User: The target is a PRC-barrel domain-containing protein from Actinocatenispora.

Target sequence: MTNSTSTNSTDPSQWLGQNVLLSGGDKIGKLVDIYYDAETDTAVFLCVKPRRFSSTQLLVPAGKVHSAPNGLTADWSDEDMKQAPITKPGVSLSADAEQRAFHHYGMSYTPPSTDNGRRLIRH

Starting nanobody, numbered sequentially along the chain: QVQLQESGGGLVQAGGSLRLSCAASGNTYGLYLMGWYRQAPGKEREFVAAILWPGDTDYADSVKGRFTISRDNAKNTVYLQMNSLKPEDTAVYYCASGSEDYWGQGTQVTVSS

Co-folded model of the target and the binder:
């Protein structure tokens, strides 16, 4: 019997508080929150807080981040980084901000069927 | 490695303005997140303002509406425009990378009443 999917392997909520680094070892910040798909409840963007920015959170696609011995490593290119979408603590992204974030990372955006018109939620 | 050098400090009367500059060099991440901090005598160094490469900004509550951080990415220079200065803004102002491992030498700002 296997239960590997229930222990630390792919659940980004268990990564909260960990450092997020580039593949070269430079620290981007700490994982402080997660935007989930409101319809599927899967993680879409990780919210990474740079040091000393009181309310800036960088959006990094969950699919670009993986666990490594020294913390979390993001496959975050210079192009990804230079125009990275941002958010603030406790903020729901506007529909336009969601679309811009998906577009920035080349991710497909489907208009949501949610009551408030938003595809992303925080827990 | 990041190298930082501040300039533009001085003596100014309350209500006046100053513009600080920070000449920077370094790798992409080292220049991506830049900030201004300040330290008055006998106090801890405190955050003032920060800017991301694309131009997104954040500010300490005490300076919102009075200070504006900006950057010229072609010149690798970050600016702090300080308006409506108050005596409590008197401090040494430091430019720092987002990692805070790299700091300039500081520039003195003195606001007289």
């Amino acid at each position: 019997m296997t239960n590997s999917t229930s222990t630390n392997s792919t659940d980004p909520s268990q990564w909260l508080g960990q450092n997020v680094l580039l593949s070269g070892g430079d620290k981007i910040g700490k994982l402080v929150d997660i935007y989930y798909d409101a319809e599927t409840d899967t993680a879409v963007f990780l919210c990474v807080k740079p040091r000393r920015f009181s309310s800036t959170q960088l959006l990094v696609p969950a699919g670009k981040v993986h666990s490594a011995p020294n913390g979390l490593t993001a496959d975050w290119s210079d192009e990804d980084m230079k125009q990275a979408p941002i958010t603030k603590p406790g903020v729901s992204l506007s529909a336009d901000a969601e679309q811009r974030a998906f577009h920035h990372y080349g991710m497909s955006y489907t208009p949501p069927s949610t009551d408030n018109g938003r595809r992303l939620i925080r827990h | 490695q990041v190298q930082l050098q501040e300039s533009g400090g001085g003596l100014v009367q309350a209500g006046g303005s100053l513009r600080l500059s920070c000449a920077a060099s370094g790798n992409t991440y080292g220049l991506y997140l830049m900030g201004w901090y300040r330290q008055a005598p006998g106090k801890e160094r405190e955050f003032v303002a920060a800017i991301l490469w694309p131009g997104d900004t954040d500010y300490a509550d005490s300076v919102k509406g009075r200070f504006t951080i900006s950057r010229d990415n072609a010149k690798n220079t970050v600016y702090l425009q300080m308006n409506s200065l108050k005596p409590e803004d008197t401090a040494v102002y430091y430019c720092a990378s987002g990692s805070e491992d790299y700091w300039g030498q500081g520039t003195q700002v003195t606001v007289s009443s």

All structures and binding changes discussed here are computed predictions, not observations.

Is predicted binding diminished in the L33K/A50K candidate?

Expert: Yes, greatly, so the starting design remains the reference. Binder L33 in CDR1 and A50 in CDR2 both lie against the target's F53, with L33 also reaching P50. The candidate has no reliable pose, plausibly because two charged lysines suit this nonpolar patch poorly.

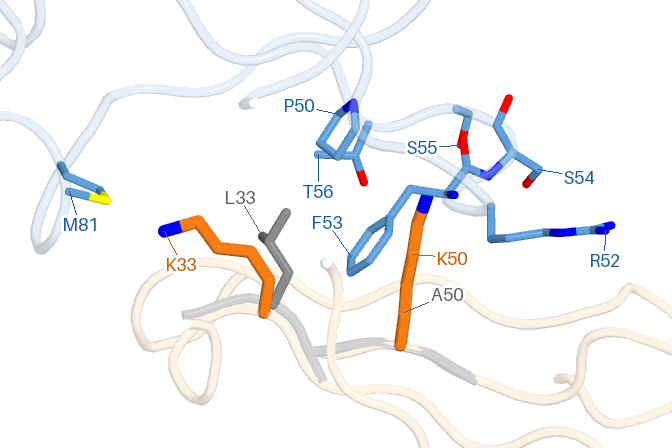
L33K/A50K overlaid on the earlier pose near target P50 and F53, with old side chains gray, new ones orange and target residues blue. The close-ups each come from a single predicted structure, whose polar contacts are dashed; only those that persist from model to model count as bonds in the text.

User: Is modelled binding lower or higher after Y29F/D101R?

Expert: Higher, and this becomes the reference. In CDR1, F29 keeps the tyrosine's packing against target L22, D26, K27, I28 and M81 but gives up its hydrogen bonds to the target backbone. In CDR3, D101 has no stable contact, while R101 grazes target G24 and D26, perhaps offering a better charge near that aspartate. Binder Y32 also gains target W76. Neither mutation can be credited alone.

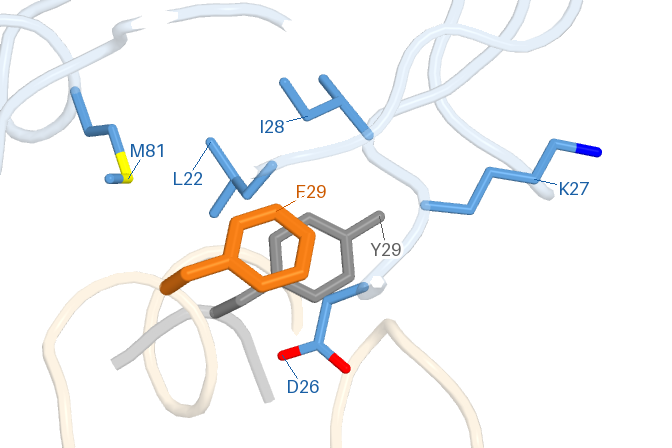
Y29F beside target L22, D26, K27, I28 and M81.

User: Is T28S/Y32N a predicted improvement over the reference?

Expert: No, it's a step backward. In CDR1, T28 hydrogen-bonds to target D78 and touches K82, while Y32 rests on target L58, W76 and M81. Neither smaller replacement holds a contact, and binder F29 loses part of its packing too. The loop seems to need more bulk.

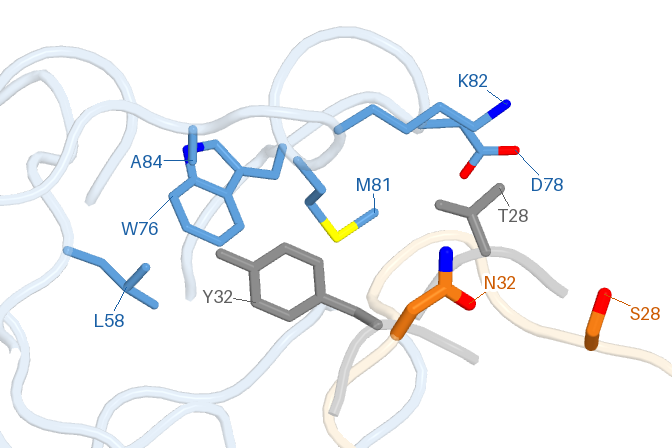
T28S/Y32N near target L58, W76, D78, M81 and K82.

User: Is the computed effect of F29Y/D56N on affinity positive, negative or null?

Expert: Essentially null, so the reference stands. Y29 keeps target L22 and M81 but trades D26, K27 and I28 for D78 and a hydrogen bond to the W76 backbone, apparently an even exchange. Binder position 56, in CDR2, only skims the target with either residue.

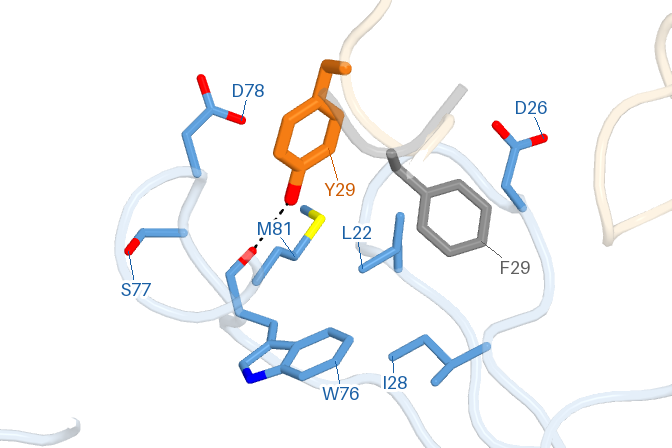
F29Y among target L22, D26, I28, W76, D78 and M81.

User: Is binding expected to be preserved with P54G?

Expert: Preserved and improved, so P54G joins the reference. The contacts don't explain it: this CDR2 proline just brushes target K82, the glycine just brushes Q83, and binder F29 loses target K27. A more flexible backbone may let the loop settle better.

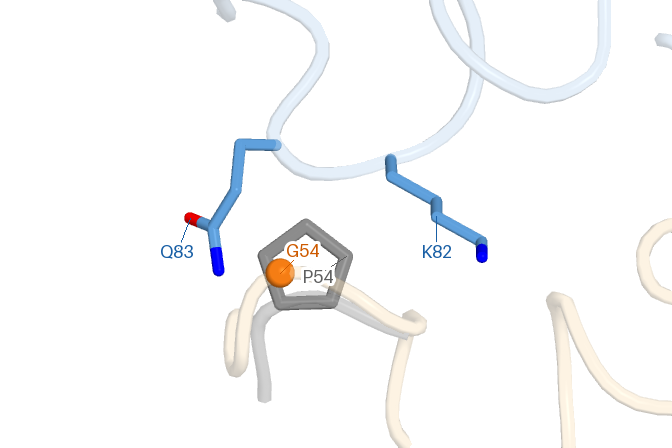
P54G near target K82 and Q83.

User: Does A50F diminish predicted binding?

Expert: Yes, sharply. Binder A50 fits against target F53, whereas the phenylalanine meets R51 and S54 and the pose shifts. Binder L33 loses target F53, and framework residues Y37 and F47 let go of target R52. There is probably no room for a ring here.

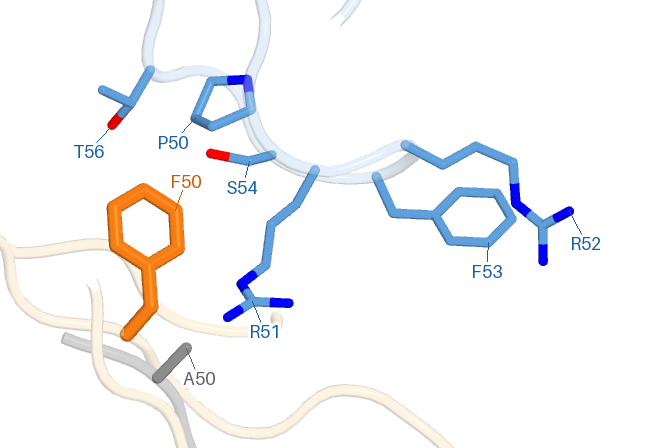
A50F beside target R51, R52, F53 and S54.

User: Is computed binding lower or higher after L52K/E100G?

Expert: Much lower, with no dependable pose. In the reference, L52 in CDR2 presses on target F53, and E100 in CDR3 forms salt bridges with target R51 and R52. The candidate puts a charge at the former contact and removes one from the latter, and either could be costly.

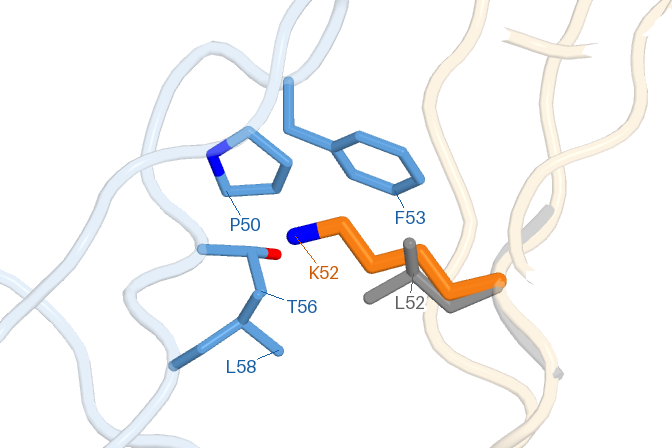
L52K overlaid on the earlier pose near target P50, F53, T56 and L58.

User: Does the model rate F29Y/Y32E an improvement?

Expert: No, a step backward. Y29 again bonds to the target's W76 backbone, but E32 retains only M81 from the tyrosine's patch, losing L58 and W76. Binder T28 also leaves target D78 and K82. A carboxylate is likely a poor substitute for a ring on this hydrophobic surface.

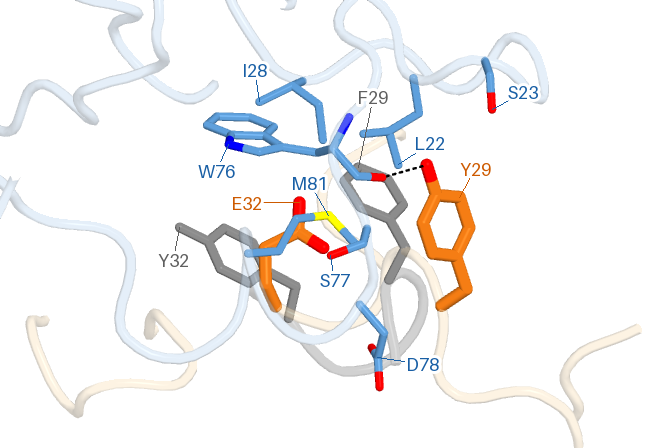
F29Y/Y32E near target L22, W76, D78 and M81.

User: Is the predicted effect of L52S on affinity positive, negative or null?

Expert: Strongly negative. Serine loses the leucine's contact with target F53, and binder D56 loses its hydrogen bond to target T56. As a single mutation, this shows that L52 matters, probably by shielding the target's aromatic ring from water.

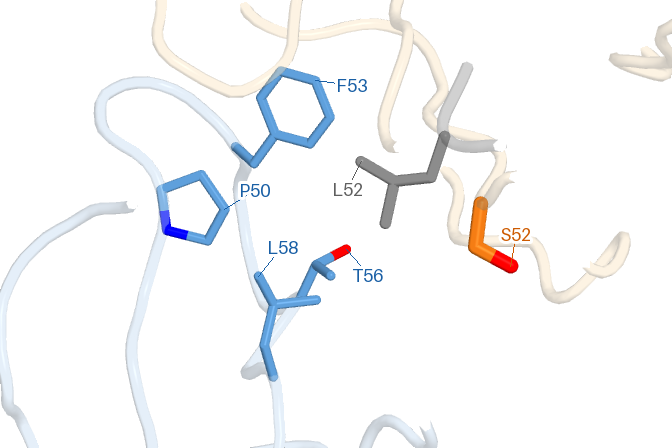
L52S near target P50, F53, T56 and L58.

User: Is modelled binding preserved with F29Y alone?

Expert: Yes, essentially preserved, and the reference keeps F29. Y29 swaps target D26 and I28 for D78 and the W76 backbone bond. Binder Y32 gains hydrogen bonds to the backbone of target K27 and I28, while binder T28 loses target D78 and K82. These changes seem to cancel, which points to Y32E as the liability in F29Y/Y32E.

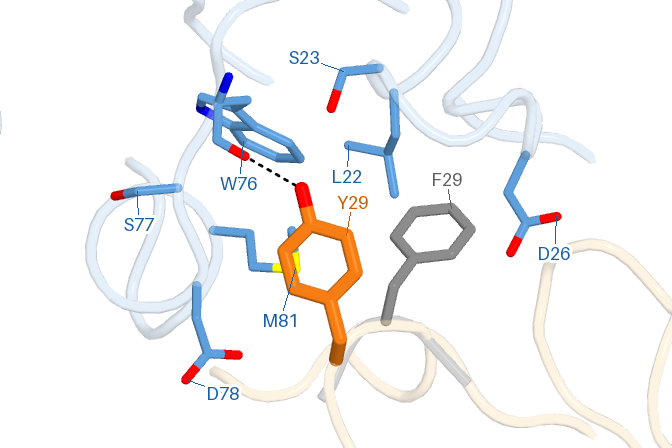
F29Y among target L22, D26, W76, D78 and M81.

User: Is binding predicted to diminish with L33Y/D56V?

Expert: Yes, severely. Y33 leaves target F53 for P50 and R51, hydrogen-bonding to the arginine. V56 keeps target I86 but cannot make the aspartate's bond to T56. Binder A50 also loses target F53, and binder Y37 and F47 lose target R52. The new bond apparently cannot offset this wider disruption.

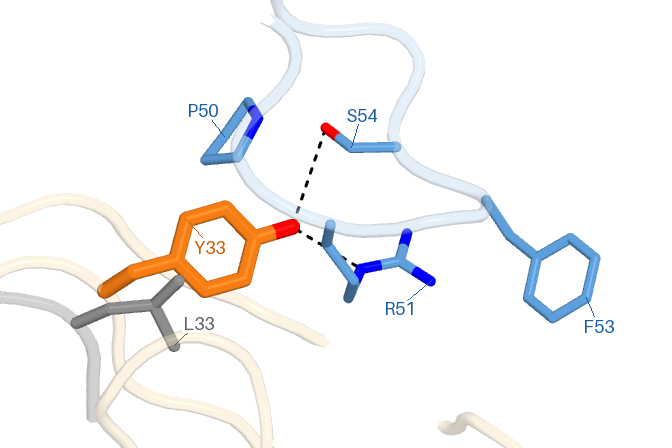
L33Y beside target P50, R51, F53 and S54.

User: Is expected binding lower or higher after F29N/A50I?

Expert: Far lower, and the model finds no convincing pose. Asparagine removes the ring lying on target L22, D26, I28 and M81, while isoleucine may crowd target F53 where alanine fits. Their separate effects are unknown.

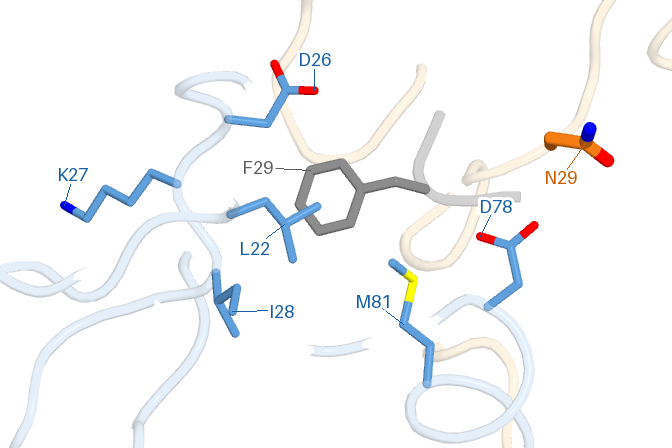
F29N overlaid on the earlier pose near target L22, D26, I28 and M81.

User: Does Y32I/L52K improve on the reference in the predictions?

Expert: No, it's a large step backward, with no trustworthy pose. It alters both the tyrosine on target L58, W76 and M81 and the leucine on target F53. Both L52K candidates fare badly, consistent with a need for a nonpolar side chain there, but Y32I cannot be judged separately.

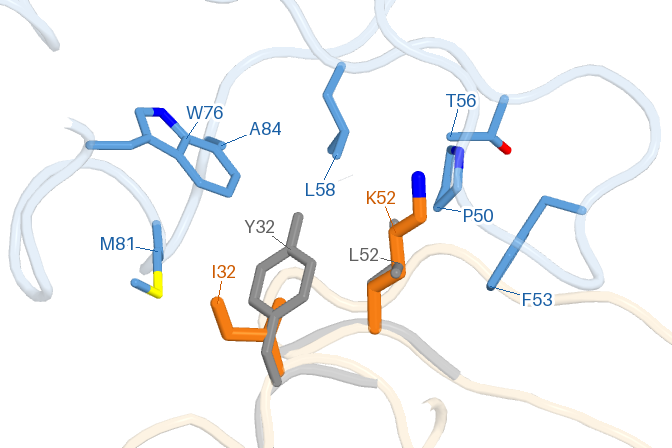
Y32I/L52K overlaid on the earlier pose near target F53, L58, W76 and M81.

User: Is the modelled effect of T28E/L33E on affinity positive, negative or null?

Expert: Very negative. E28 loses the threonine's contacts with target D78, M81 and K82, possibly repelled by D78. E33 still touches target F53, but places a charge where leucine offers a hydrophobic surface. Binder Y32 also slips off target W76.

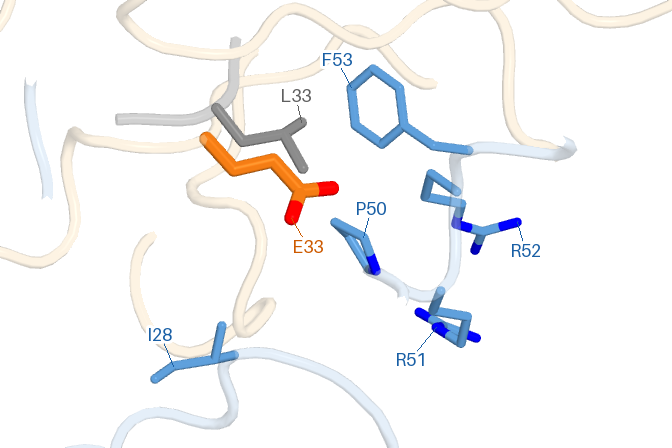
L33E near target P50, R51, R52 and F53.

User: Is computed binding preserved in the Y32R/L33A candidate?

Expert: No, it's greatly reduced, and the pose is uncertain. Arginine replaces the ring on target L58, W76 and M81, and alanine shortens the side chain reaching target F53. Both hydrophobic patches are probably weakened at once.

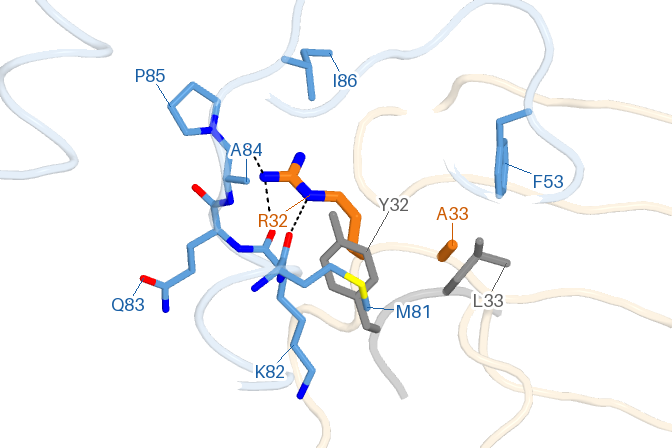
Y32R/L33A with target F53, M81, K82 and A84.

User: Is predicted binding diminished by A50K/D58E?

Expert: Yes, markedly, with no reliable pose. Lysine again brings bulk and charge beside target F53. Binder D58, in CDR2, touches that ring and hydrogen-bonds to the side chain and backbone of target S54. A longer glutamate might spoil that geometry, though A50K could account for the loss by itself.

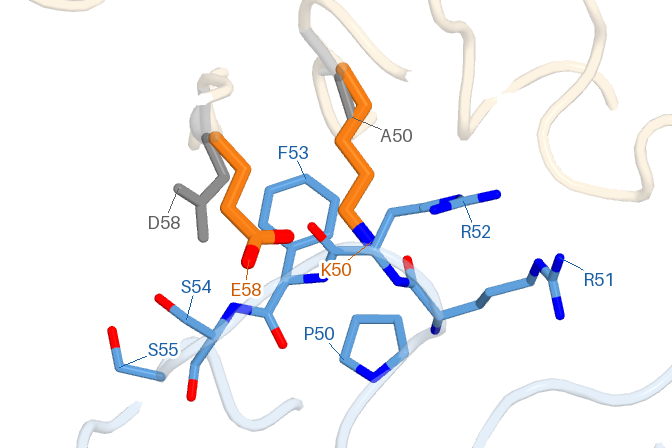
A50K/D58E overlaid on the earlier pose near target F53, S54 and S55.

User: Is modelled binding lower or higher after W53Q/E100Q?

Expert: Much lower. In CDR2, Q53 still meets target K82, as the tryptophan does. Q100 loses the salt bridges to target R51 and R52, only grazing R51, and binder T28 loses target D78 and K82. The missing charge is a likely cause, though the mutations aren't separated.

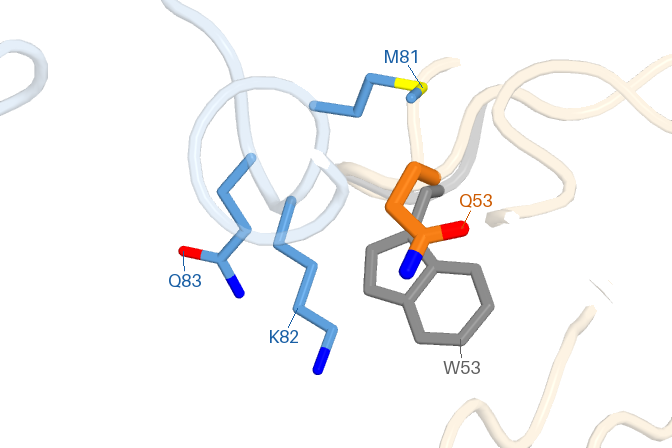
W53Q beside target M81, K82 and Q83.

User: Is T28I/F29Y a predicted improvement over the reference?

Expert: Yes, an improvement, and both mutations are carried forward. Binder I28 gives up the threonine's hydrogen bond but keeps its packing on target D78, M81 and K82. Y29 leaves target D26 and I28, stays on L22 and M81, and hydrogen-bonds to D78 and the backbone of W76 and D78. Binder Y32 adds target I28 and a bond to the M81 backbone, and binder L33 adds target R51. Since F29Y alone is neutral, the isoleucine's larger nonpolar surface probably helps, perhaps only alongside the tyrosine.

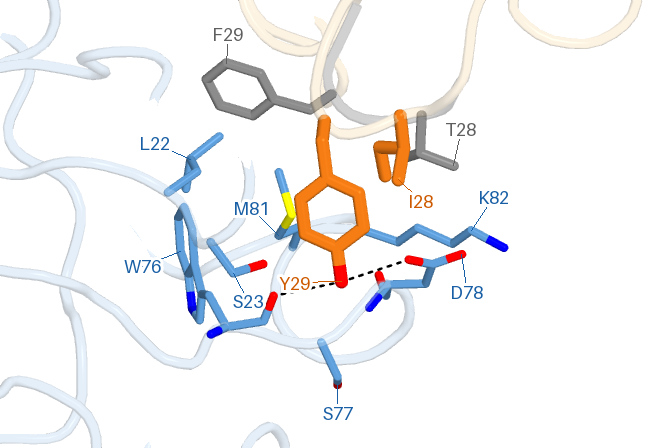
T28I/F29Y among target L22, W76, D78, M81 and K82.

User: Is the expected effect of L33G on affinity positive, negative or null?

Expert: Strongly negative, with no credible pose. Binder L33 lies against target R51 and F53, and glycine leaves no side chain to fill that space. This single mutation shows that the leucine matters, likely through packing and perhaps by steadying CDR1.

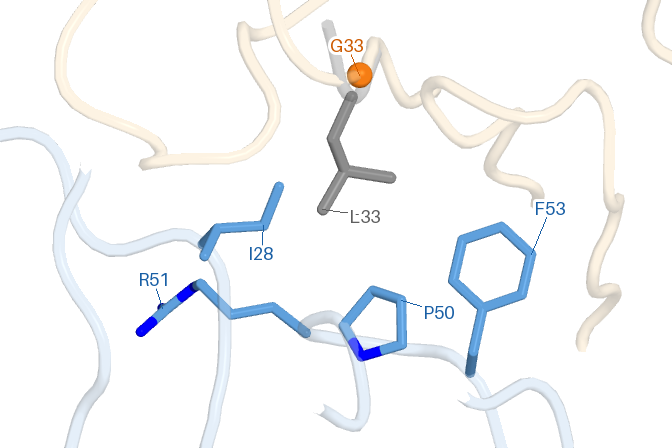
L33G overlaid on the earlier pose near target P50, R51 and F53.

User: Which design comes out best overall?

Expert: The reference established by T28I/F29Y, which has a confidently modelled interface and is predicted to bind far better than the start. With position 29 back to tyrosine, its net mutations are T28I/P54G/D101R.

Final sequence: QVQLQESGGGLVQAGGSLRLSCAASGNIYGLYLMGWYRQAPGKEREFVAAILWGGDTDYADSVKGRFTISRDNAKNTVYLQMNSLKPEDTAVYYCASGSERYWGQGTQVTVSS

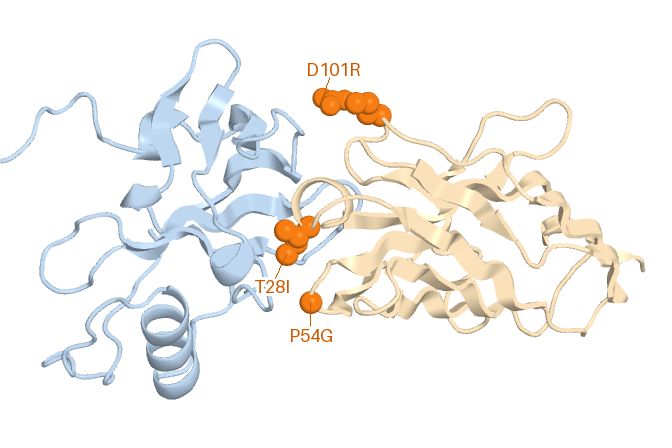
The final complex, with the target pale blue, the binder pale orange and side chains that differ from the start as orange spheres.

User: What does this target want from a binder?

Expert: The predictions favor a close, nonpolar fit around target F53, made by binder L33, L52 and a small A50. Single mutations that shrink either leucine or put a ring at 50 are very costly, and every candidate with a charge at these positions fares badly.

On the target's L22, L58, W76 and M81 surface, they favor aromatic binder residues: phenylalanine or tyrosine at 29 and tyrosine at 32. Isoleucine at 28 does well alongside Y29, and glycine beats proline at 54.

The polar contacts are supported less directly. Binder E100 pairs with target R51 and R52, R101 with target D26, and D56 and D58 hydrogen-bond to target T56 and S54, while framework Y37 and F47 hold target R52. The predictions favor keeping these partners, and avoiding charges, gaps or excess bulk around target F53.